# Side-chain swaps in a nanobody against UPF0291 protein GX270_02075

The starting design is a 124-residue nanobody that sits across the helices and a short strand of its target, the bacterial UPF0291 protein GX270_02075.

Target sequence: MDKSKIDRINELSKKSKTTGLTPAEKQEQQELRSEYIKSFRSNLKSTLDTIVIVDEKGNKSPLKQKSNIAKEKH

Starting nanobody: DVQLVESGGGLVQPGGSLRLSCAASGFTDNIAAMGWFRQAPGKEREFIGAIIESSGITYYAVSEKGRFTISRDNSKNTLYLQMNSLRPEDTAVYYCAAADYSKPSTPNNLFHYWGQGTLVTVSS

Structure prediction before any mutation:
């Protein structure tokens, strides 16, 4: 997630605590935060070999893995 | 900024249970996720699991094998780690961590705030 989007998240957060957000700005914040969470999940998976998701009902599922785990060969 | 303070560590016998708490204060509105890590003597810091603040969805490292449960209170300012069936290899300093929406998420820096840690010793 690039710096300009991070800066915009920060800007919207500050505005929400002062004047509040317009409906368009609330939608923008939601989209940016969703993109952040998607990036966070991807980075967490890239740092760890396997991760299990547990939903509110306790159902377990793996994160989608990239199929391109390379075999080490000479 | 966000301050994190862990508590609830101590000495426990093998097979026992312990619940750790992490109190968050400061600018908590930007917390995207919170998590637990641990570091045993002479070892690298190990990820235990995390919770996404907006959804309550949890992620666990497969290595903990279902013995640990992450939860939070209604205010979402306190994170818990319930540890069951504890073993001597669970002996470590346990750290609470938080990810901030306003900071970059990178593979080398997923969590931006860290507590000082609480020691858990599992020994007979």
């Amino acid at each position: 997630m690039d710096k300009s989007k991070i800066d915009r998240i920060n800007e919207l957060s500050k505005k929400s605590k002062t004047t509040g957000l317009t409906p368009a700005e609330k939608q923008e914040q939601q989209e940016l935060r969703s993109e952040y969470i998607k990036s966070f999940r991807s980075n967490l998976k890239s740092t760890l070999d396997t991760i299990v998701i547990v939903d509110e009902k306790g159902n377990k599922s793996p994160l989608k893995q990239k199929s391109n785990i390379a075999k080490e060969k000479h | 900024d966000v301050q994190l303070v862990e508590s609830g560590g101590g000495l426990v016998q093998p097979g026992g249970s312990l619940r750790l708490s992490c109190a968050a204060s400061g600018f908590t509105d930007n917390i995207a996720a919170m998590g637990w890590f641990r570091q045993a003597p002479g070892k690298e810091r190990e990820f235990i699991g995390a919770i996404i603040e907006s959804s309550g969805i949890t992620y666990y490292a497969v290595s903990e094998k279902g013995r640990f449960t992450i939860s939070r209170d209604n205010s979402k300012n306190t994170l818990y780690l319930q540890m069951n069936s504890l073993r001597p290899e669970d002996t470590a300093v346990y750290y609470c961590a938080a990810a901030d929406y306003s900071k970059p998420s990178t593979p080398n820096n997923l969590f931006h705030y860290w507590g000082q840690g609480t020691l858990v010793t599992v020994s007979s």

Residues are numbered sequentially along each chain, not by an antibody scheme. All structures and binding effects here come from computation rather than measurement.

The binder's Ala33 in CDR1, Ile52 in CDR2, and Ala99, Leu110 and Phe111 in CDR3 gather around target Phe40. CDR3 also covers target Tyr36 and Asn43, while CDR1 reaches target Ser13, Lys17 and Arg33. Binder Thr58 and Tyr60 pair, backbone to backbone, with target Val54 and Val52.

Each step is compared with the working design, the best one so far.

## Step 1

What does Y101W in CDR3 do to binding?

Prediction: Binding is predicted to be weaker, so Tyr101 stays. Both rings lie against target Arg33, Tyr36 and Ile37, but with tryptophan, binder Asn30 loses its hydrogen bond to target Arg33. The larger ring may disturb that neighboring interaction.

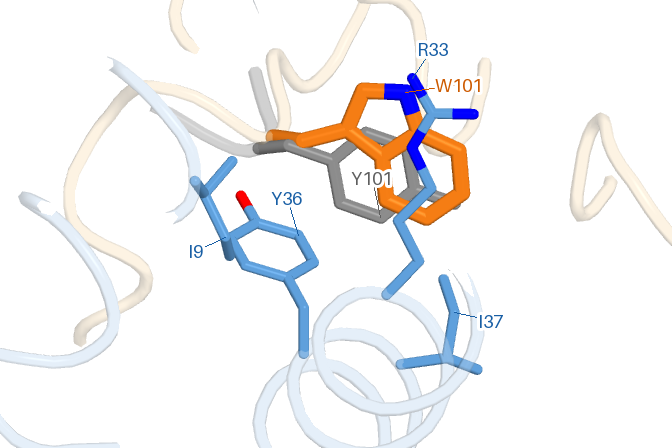
Y101W beside target Ile9, Arg33, Tyr36 and Ile37, with the old side chain gray, the new one orange and target residues blue. In every panel, a dashed line is a polar contact in that particular model; the text follows the consensus of the predictions, so the two can differ.

## Step 2

How do A32V in CDR1 and K103D in CDR3 fare together?

Prediction: Predicted binding is unchanged, and neither swap is kept. The pose shifts, yet binder residue 32 still touches target Tyr36 and residue 103 still hydrogen-bonds to it. That bond uses the binder's backbone, which may explain why reversing the charge is tolerated.

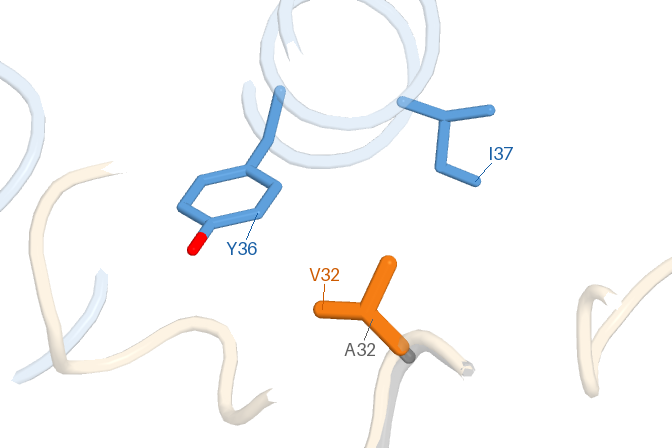
A32V near target Tyr36 and Ile37, with the old binder laid onto the new pose.

## Step 3

What follows from F111D in CDR3?

Prediction: Predicted affinity falls, so Phe111 remains. Its ring rests against target Phe40, whereas aspartate finds no lasting contact. The pose shifts, binder Ala99 leaves Phe40, and binder Lys103 and Ser105 lose contacts with target Tyr36. A short, charged side chain probably cannot support this hydrophobic cluster.

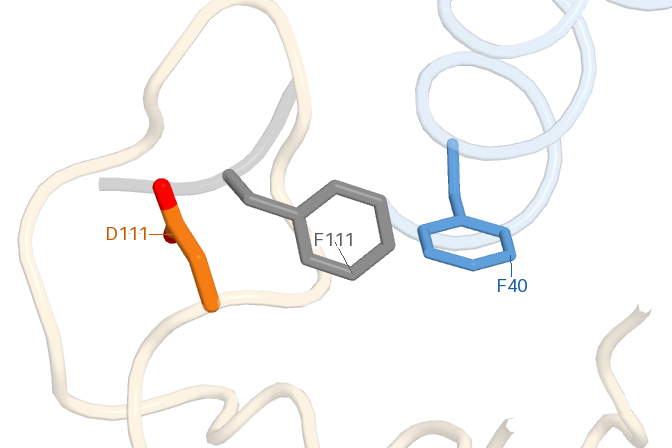
F111D beside target Phe40.

## Step 4

Does F27Y in CDR1 make a difference?

Prediction: The swap is predicted to be harmless, but brings no gain and is set aside. Phenylalanine only grazes target Lys17, while tyrosine lies more fully against it. Extra contact with a flexible lysine may be worth little.

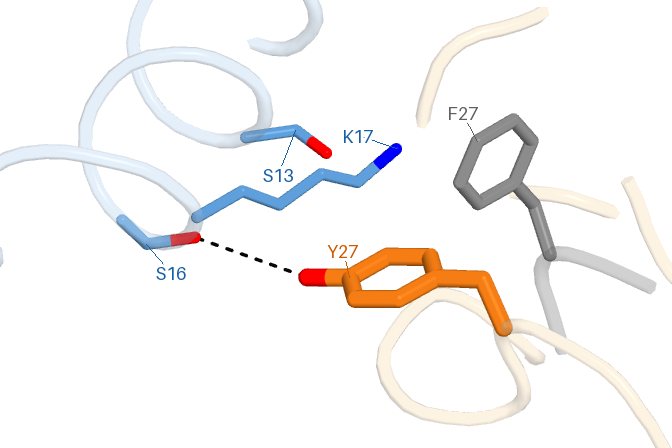
F27Y near target Ser13, Ser16 and Lys17.

## Step 5

What is the effect of S55K in CDR2?

Prediction: Predicted affinity holds about level, and Ser55 stays. Lysine could in principle pair with target Glu56, but like serine it merely brushes that residue, forming no salt bridge. Elsewhere, binder Tyr59 loses contact with target Leu63.

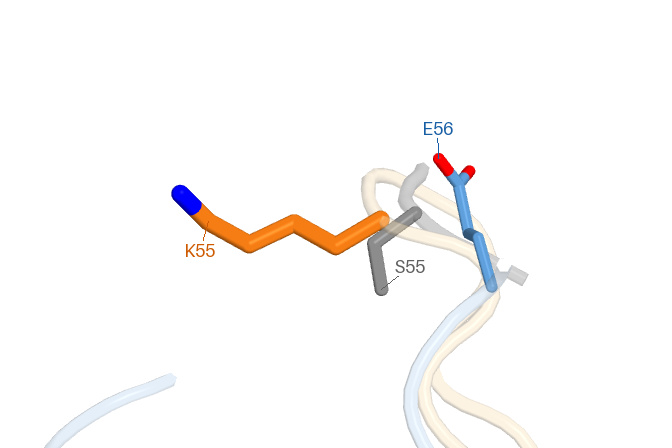
S55K near target Glu56.

## Step 6

How does the design respond to I52W and I57L in CDR2?

Prediction: Predicted binding is much weaker, and both swaps are dropped. Binder Ile52 had nestled against target Ile37 and Phe40, while Ile57 skimmed target Ile53 and Val54. The variant cannot be placed reliably. Tryptophan may be too bulky here, but the two effects cannot be separated.

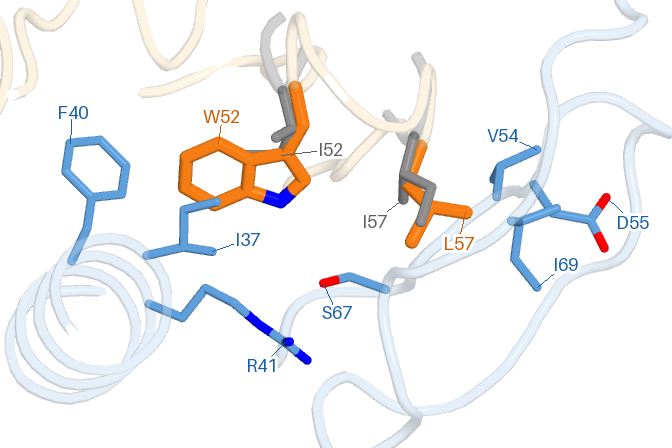
I52W and I57L with target residues including Ile37, Phe40, Arg41 and Val54.

## Step 7

What happens with Y101F and L110I in CDR3?

Prediction: Predicted binding is essentially unchanged, so the working design stands. Binder Phe101 keeps tyrosine's contacts with target Arg33, Tyr36 and Ile37, suggesting that the hydroxyl is dispensable. Binder Ile110 meets target Phe40, Asn43 and Leu44 as leucine does, and adds Thr47. Both swaps preserve a hydrophobic surface of similar size.

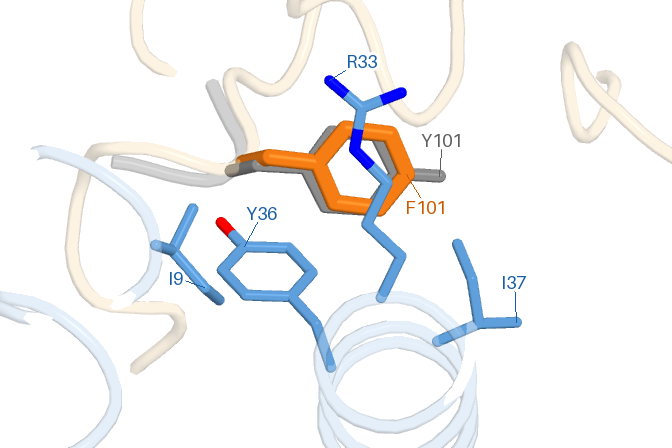
Y101F among target Ile9, Arg33, Tyr36 and Ile37.

## Step 8

Does T106S in CDR3 alter binding?

Prediction: Predicted affinity stays about the same, and Thr106 is retained. Either residue makes only glancing contact with target Asn43, so threonine's extra methyl group probably contributes little.

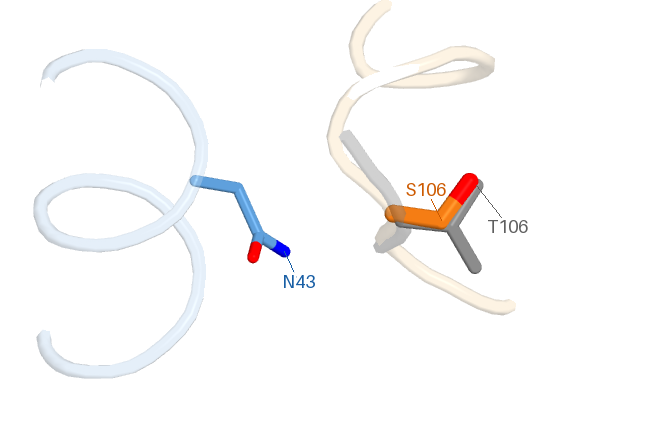
T106S near target Asn43.

## Step 9

What comes of P107S in CDR3?

Prediction: This swap is predicted to be harmless, though it is not adopted. Serine gives up proline's contact with target Asn43 but keeps the backbone hydrogen bond to target Thr47. The proline ring appears nonessential here.

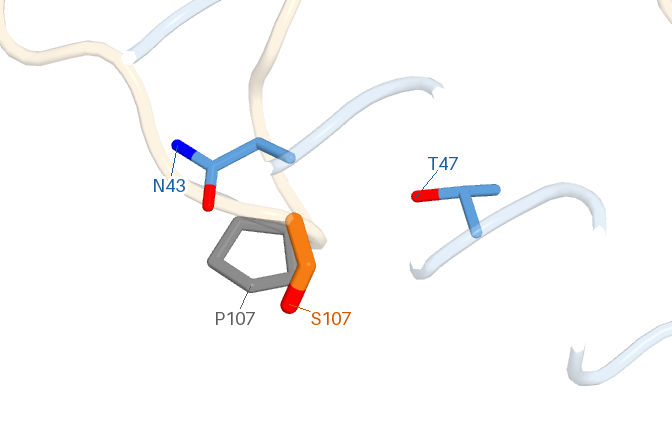
P107S near target Asn43 and Thr47, with the old binder laid onto the new pose.

## Step 10

How do T58K in CDR2 and P107G in CDR3 affect binding?

Prediction: Predicted binding is about unchanged, and neither is carried forward. Binder Lys58 keeps the backbone pairing with target Val54 but loses threonine's side-chain hydrogen bond to it. Binder Gly107 gives up target Asn43 and scarcely reaches Thr47, and binder Ser105 loses its side-chain bond to Asn43. These contacts seem to carry little weight.

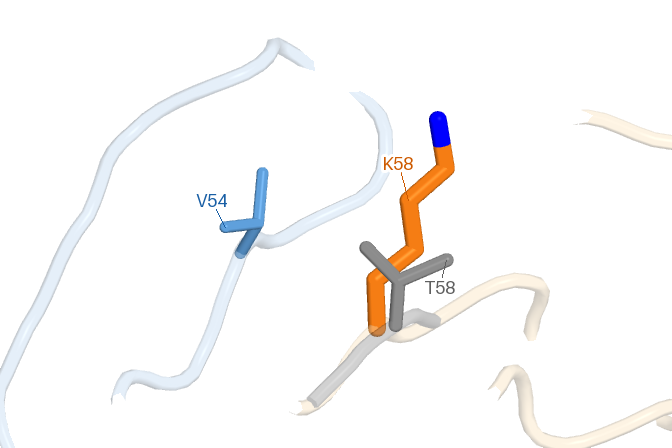
T58K beside target Val54.

## Step 11

What results from I57M in CDR2 with Y101D in CDR3?

Prediction: Predicted affinity falls sharply, so the pair is discarded. The variant has no dependable placement from which to read contacts. Removing the ring that covers target Arg33, Tyr36 and Ile37 is a plausible cause, since binder Ile57 hardly engages the target, but neither swap is tested alone.

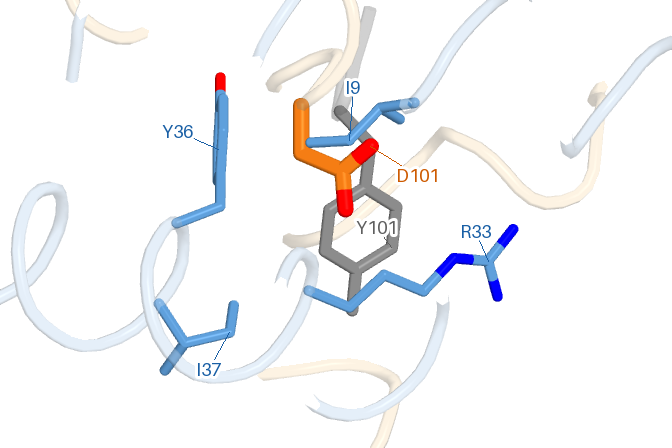
Y101D near target Ile9, Arg33, Tyr36 and Ile37, with the variant laid onto the earlier design's pose.

## Step 12

What does S102R in CDR3 do?

Prediction: Predicted binding is stronger, and Arg102 enters the working design. Serine touches only target Asn10. Arginine keeps that contact, adds a backbone hydrogen bond to it and reaches target Ser13, although binder Tyr59 loses target Leu63. A long side chain with a polar tip seems to suit this polar helix face.

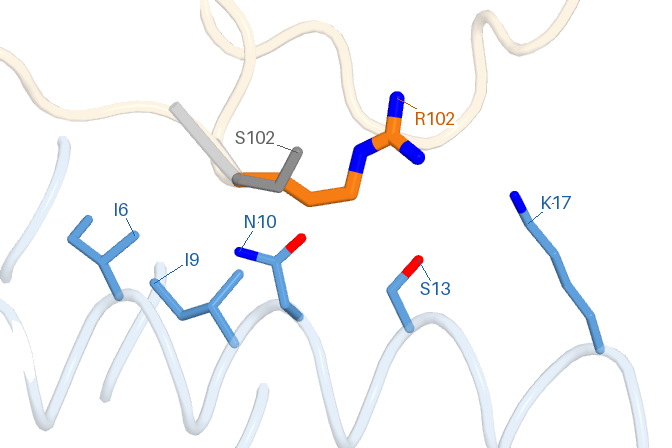
S102R alongside target Ile6, Ile9, Asn10, Ser13 and Lys17.

## Step 13

How does P107Q in CDR3 fare?

Prediction: Predicted affinity hardly moves, so Pro107 stays. Glutamine preserves the contact with target Asn43 and adds a hydrogen bond to target Ser46. Such a bond may do little more than replace one to water.

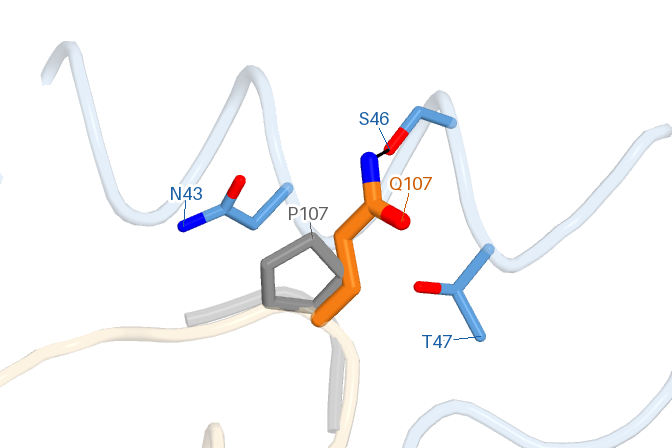
P107Q near target Asn43, Ser46 and Thr47.

## Step 14

What is the effect of D29E in CDR1 with D100T in CDR3?

Prediction: Predicted binding is greatly reduced, and both aspartates stay. In the working design, the backbones of Asp29 and Asp100 hydrogen-bond to target Arg33 and Tyr36, respectively. The variant's position on the target is uncertain. Either aspartate might help shape its loop, but the contacts do not explain the loss.

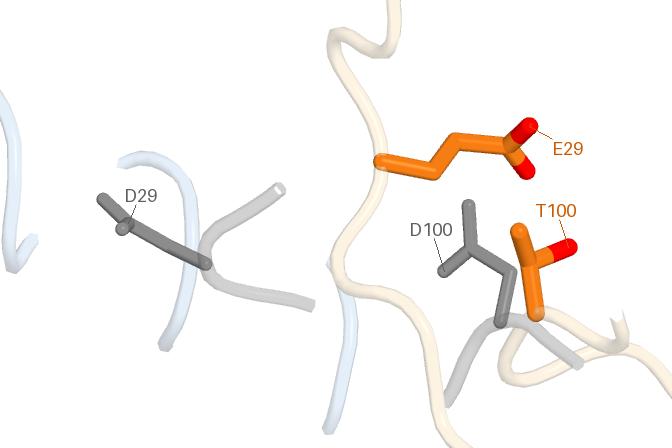
D100T and D29E, with no target residue close enough to be drawn.

## Step 15

Does Y101V in CDR3 change binding?

Prediction: The swap is predicted to be harmful and is rejected. Valine still meets target Arg33 and Tyr36 but trades Ile37 for Ile9, and binder Val62 loses a contact with target Ile51. With tryptophan also unfavorable and phenylalanine tolerated, a single aromatic ring appears to fit best.

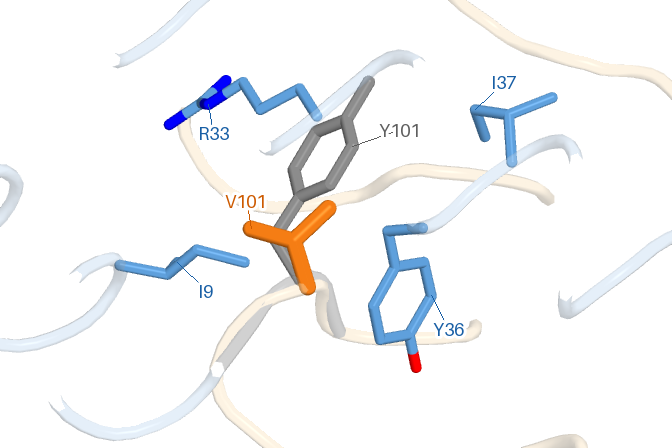
Y101V among target Ile9, Arg33, Tyr36 and Ile37.

## Step 16

What happens with R102F in CDR3?

Prediction: Predicted affinity falls, so Arg102 remains. Phenylalanine touches target Asn10 and Ser13 and adds Ile9, but the backbone hydrogen bond to Asn10 disappears, as does binder Val62's contact with target Ile51. Bulk alone evidently does not reproduce arginine's benefit.

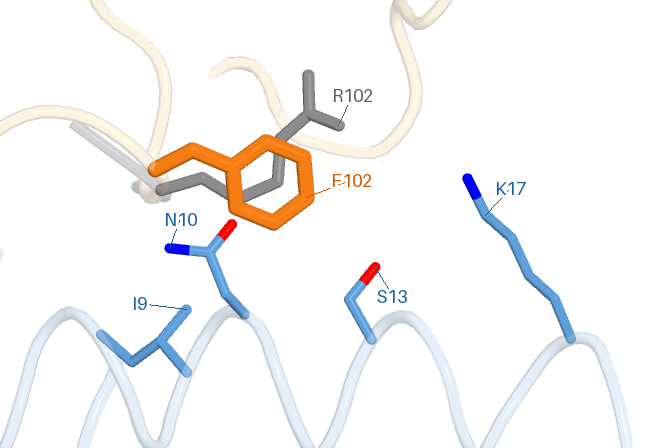
R102F alongside target Ile9, Asn10, Ser13 and Lys17.

## Step 17

How do A33L in CDR1 and Y101R in CDR3 fare together?

Prediction: Predicted binding is far weaker, and neither swap is kept. No trustworthy arrangement of the complex emerges. Leucine may crowd target Phe40 where alanine fits, and arginine would replace a ring with positive charge beside target Arg33. Either or both could be responsible.

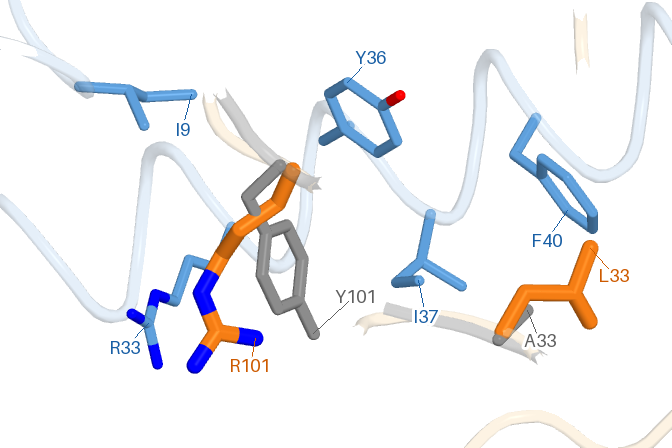
Y101R and A33L near target Arg33, Tyr36, Ile37 and Phe40, with the variant laid onto the earlier design's pose.

## Step 18

What follows from S105P in CDR3?

Prediction: Predicted affinity rises, and Pro105 joins the working design. Serine's side-chain hydrogen bond to target Asn43 goes, while the backbone bond survives. Proline keeps target Tyr36 and adds Met1 and Phe40, and binder Pro104 now meets target Ile6. The nonpolar ring probably suits this hydrophobic patch and may steady the loop.

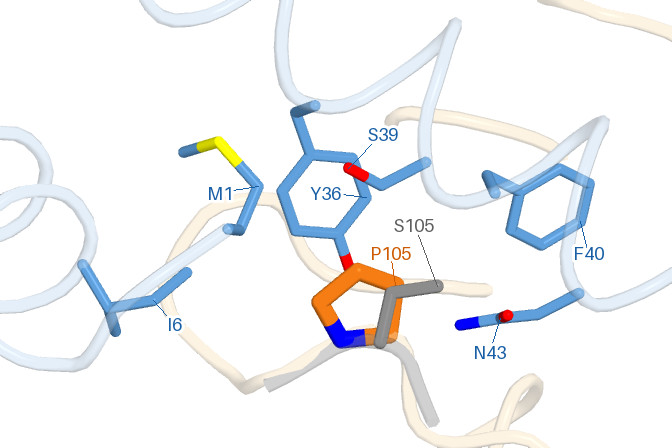
S105P among target Met1, Ile6, Tyr36, Ser39, Phe40 and Asn43.

## Step 19

What do N30D in CDR1 and T58K in CDR2 do together?

Prediction: Predicted binding is improved, and both are kept. Binder Asn30 hydrogen-bonds to target Ser13 and Arg33; aspartate keeps the Ser13 bond and forms salt bridges with target Lys17 and Arg33. Binder Lys58 retains only the backbone pairing with target Val54. Charge matching is a likely explanation, though neither swap is isolated.

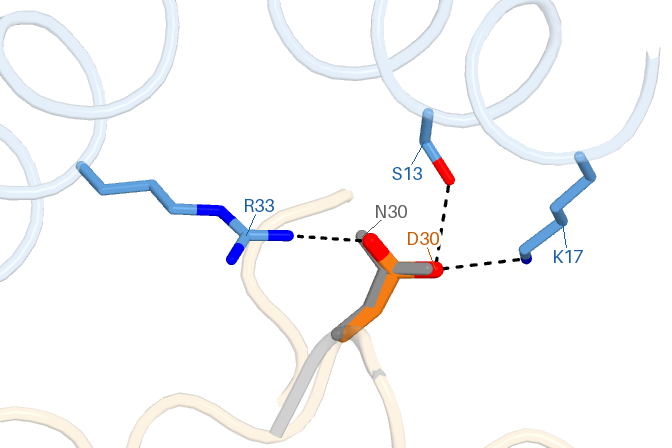
N30D beside target Ser13, Lys17 and Arg33.

## The resulting design

The best design overall carries N30D, T58K, S102R and S105P. Its predicted binding is much stronger than that of the start, and its interface is modelled with confidence.

Final nanobody: DVQLVESGGGLVQPGGSLRLSCAASGFTDDIAAMGWFRQAPGKEREFIGAIIESSGIKYYAVSEKGRFTISRDNSKNTLYLQMNSLRPEDTAVYYCAAADYRKPPTPNNLFHYWGQGTLVTVSS

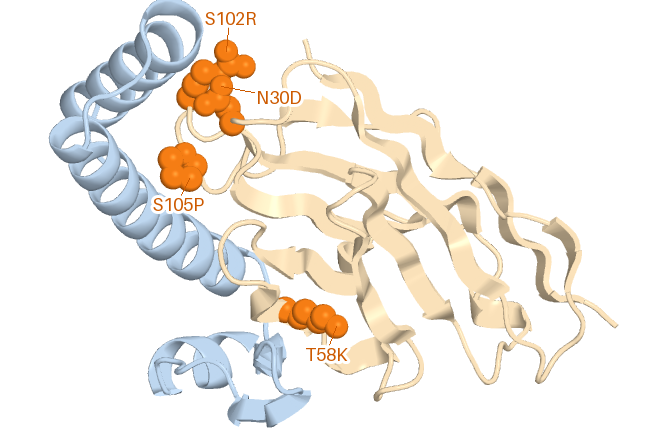
The whole final complex, with the target pale blue, the binder pale orange and side chains that differ from the start as orange spheres.

## What this target wants from a binder

The predictions favor a hydrophobic core around target Tyr36, Ile37, Phe40 and Leu44. On the binder, that means tyrosine or phenylalanine at 101, proline at 105, leucine or isoleucine at 110 and phenylalanine at 111, alongside Ala33, Ile52 and Ala99. Binder Phe47 and Tyr59 extend the cover over target Leu44, while positions 58 and 60 pair with the target strand through their backbones.

At the polar patch of target Asn10, Ser13, Lys17 and Arg33, the predictions favor binder Arg102 and, tested only together with Lys58, a negatively charged Asp30. Binder positions 27, 55, 106 and 107 tolerate the swaps tried without any predicted gain.

The predictions argue against aspartate at binder position 111, tryptophan or valine at 101, and phenylalanine at 102. The largest predicted losses come from paired swaps, so the remaining warnings are less certain: avoid extra bulk at 33 or 52, charge at 101, and replacing Asp29 and Asp100 together.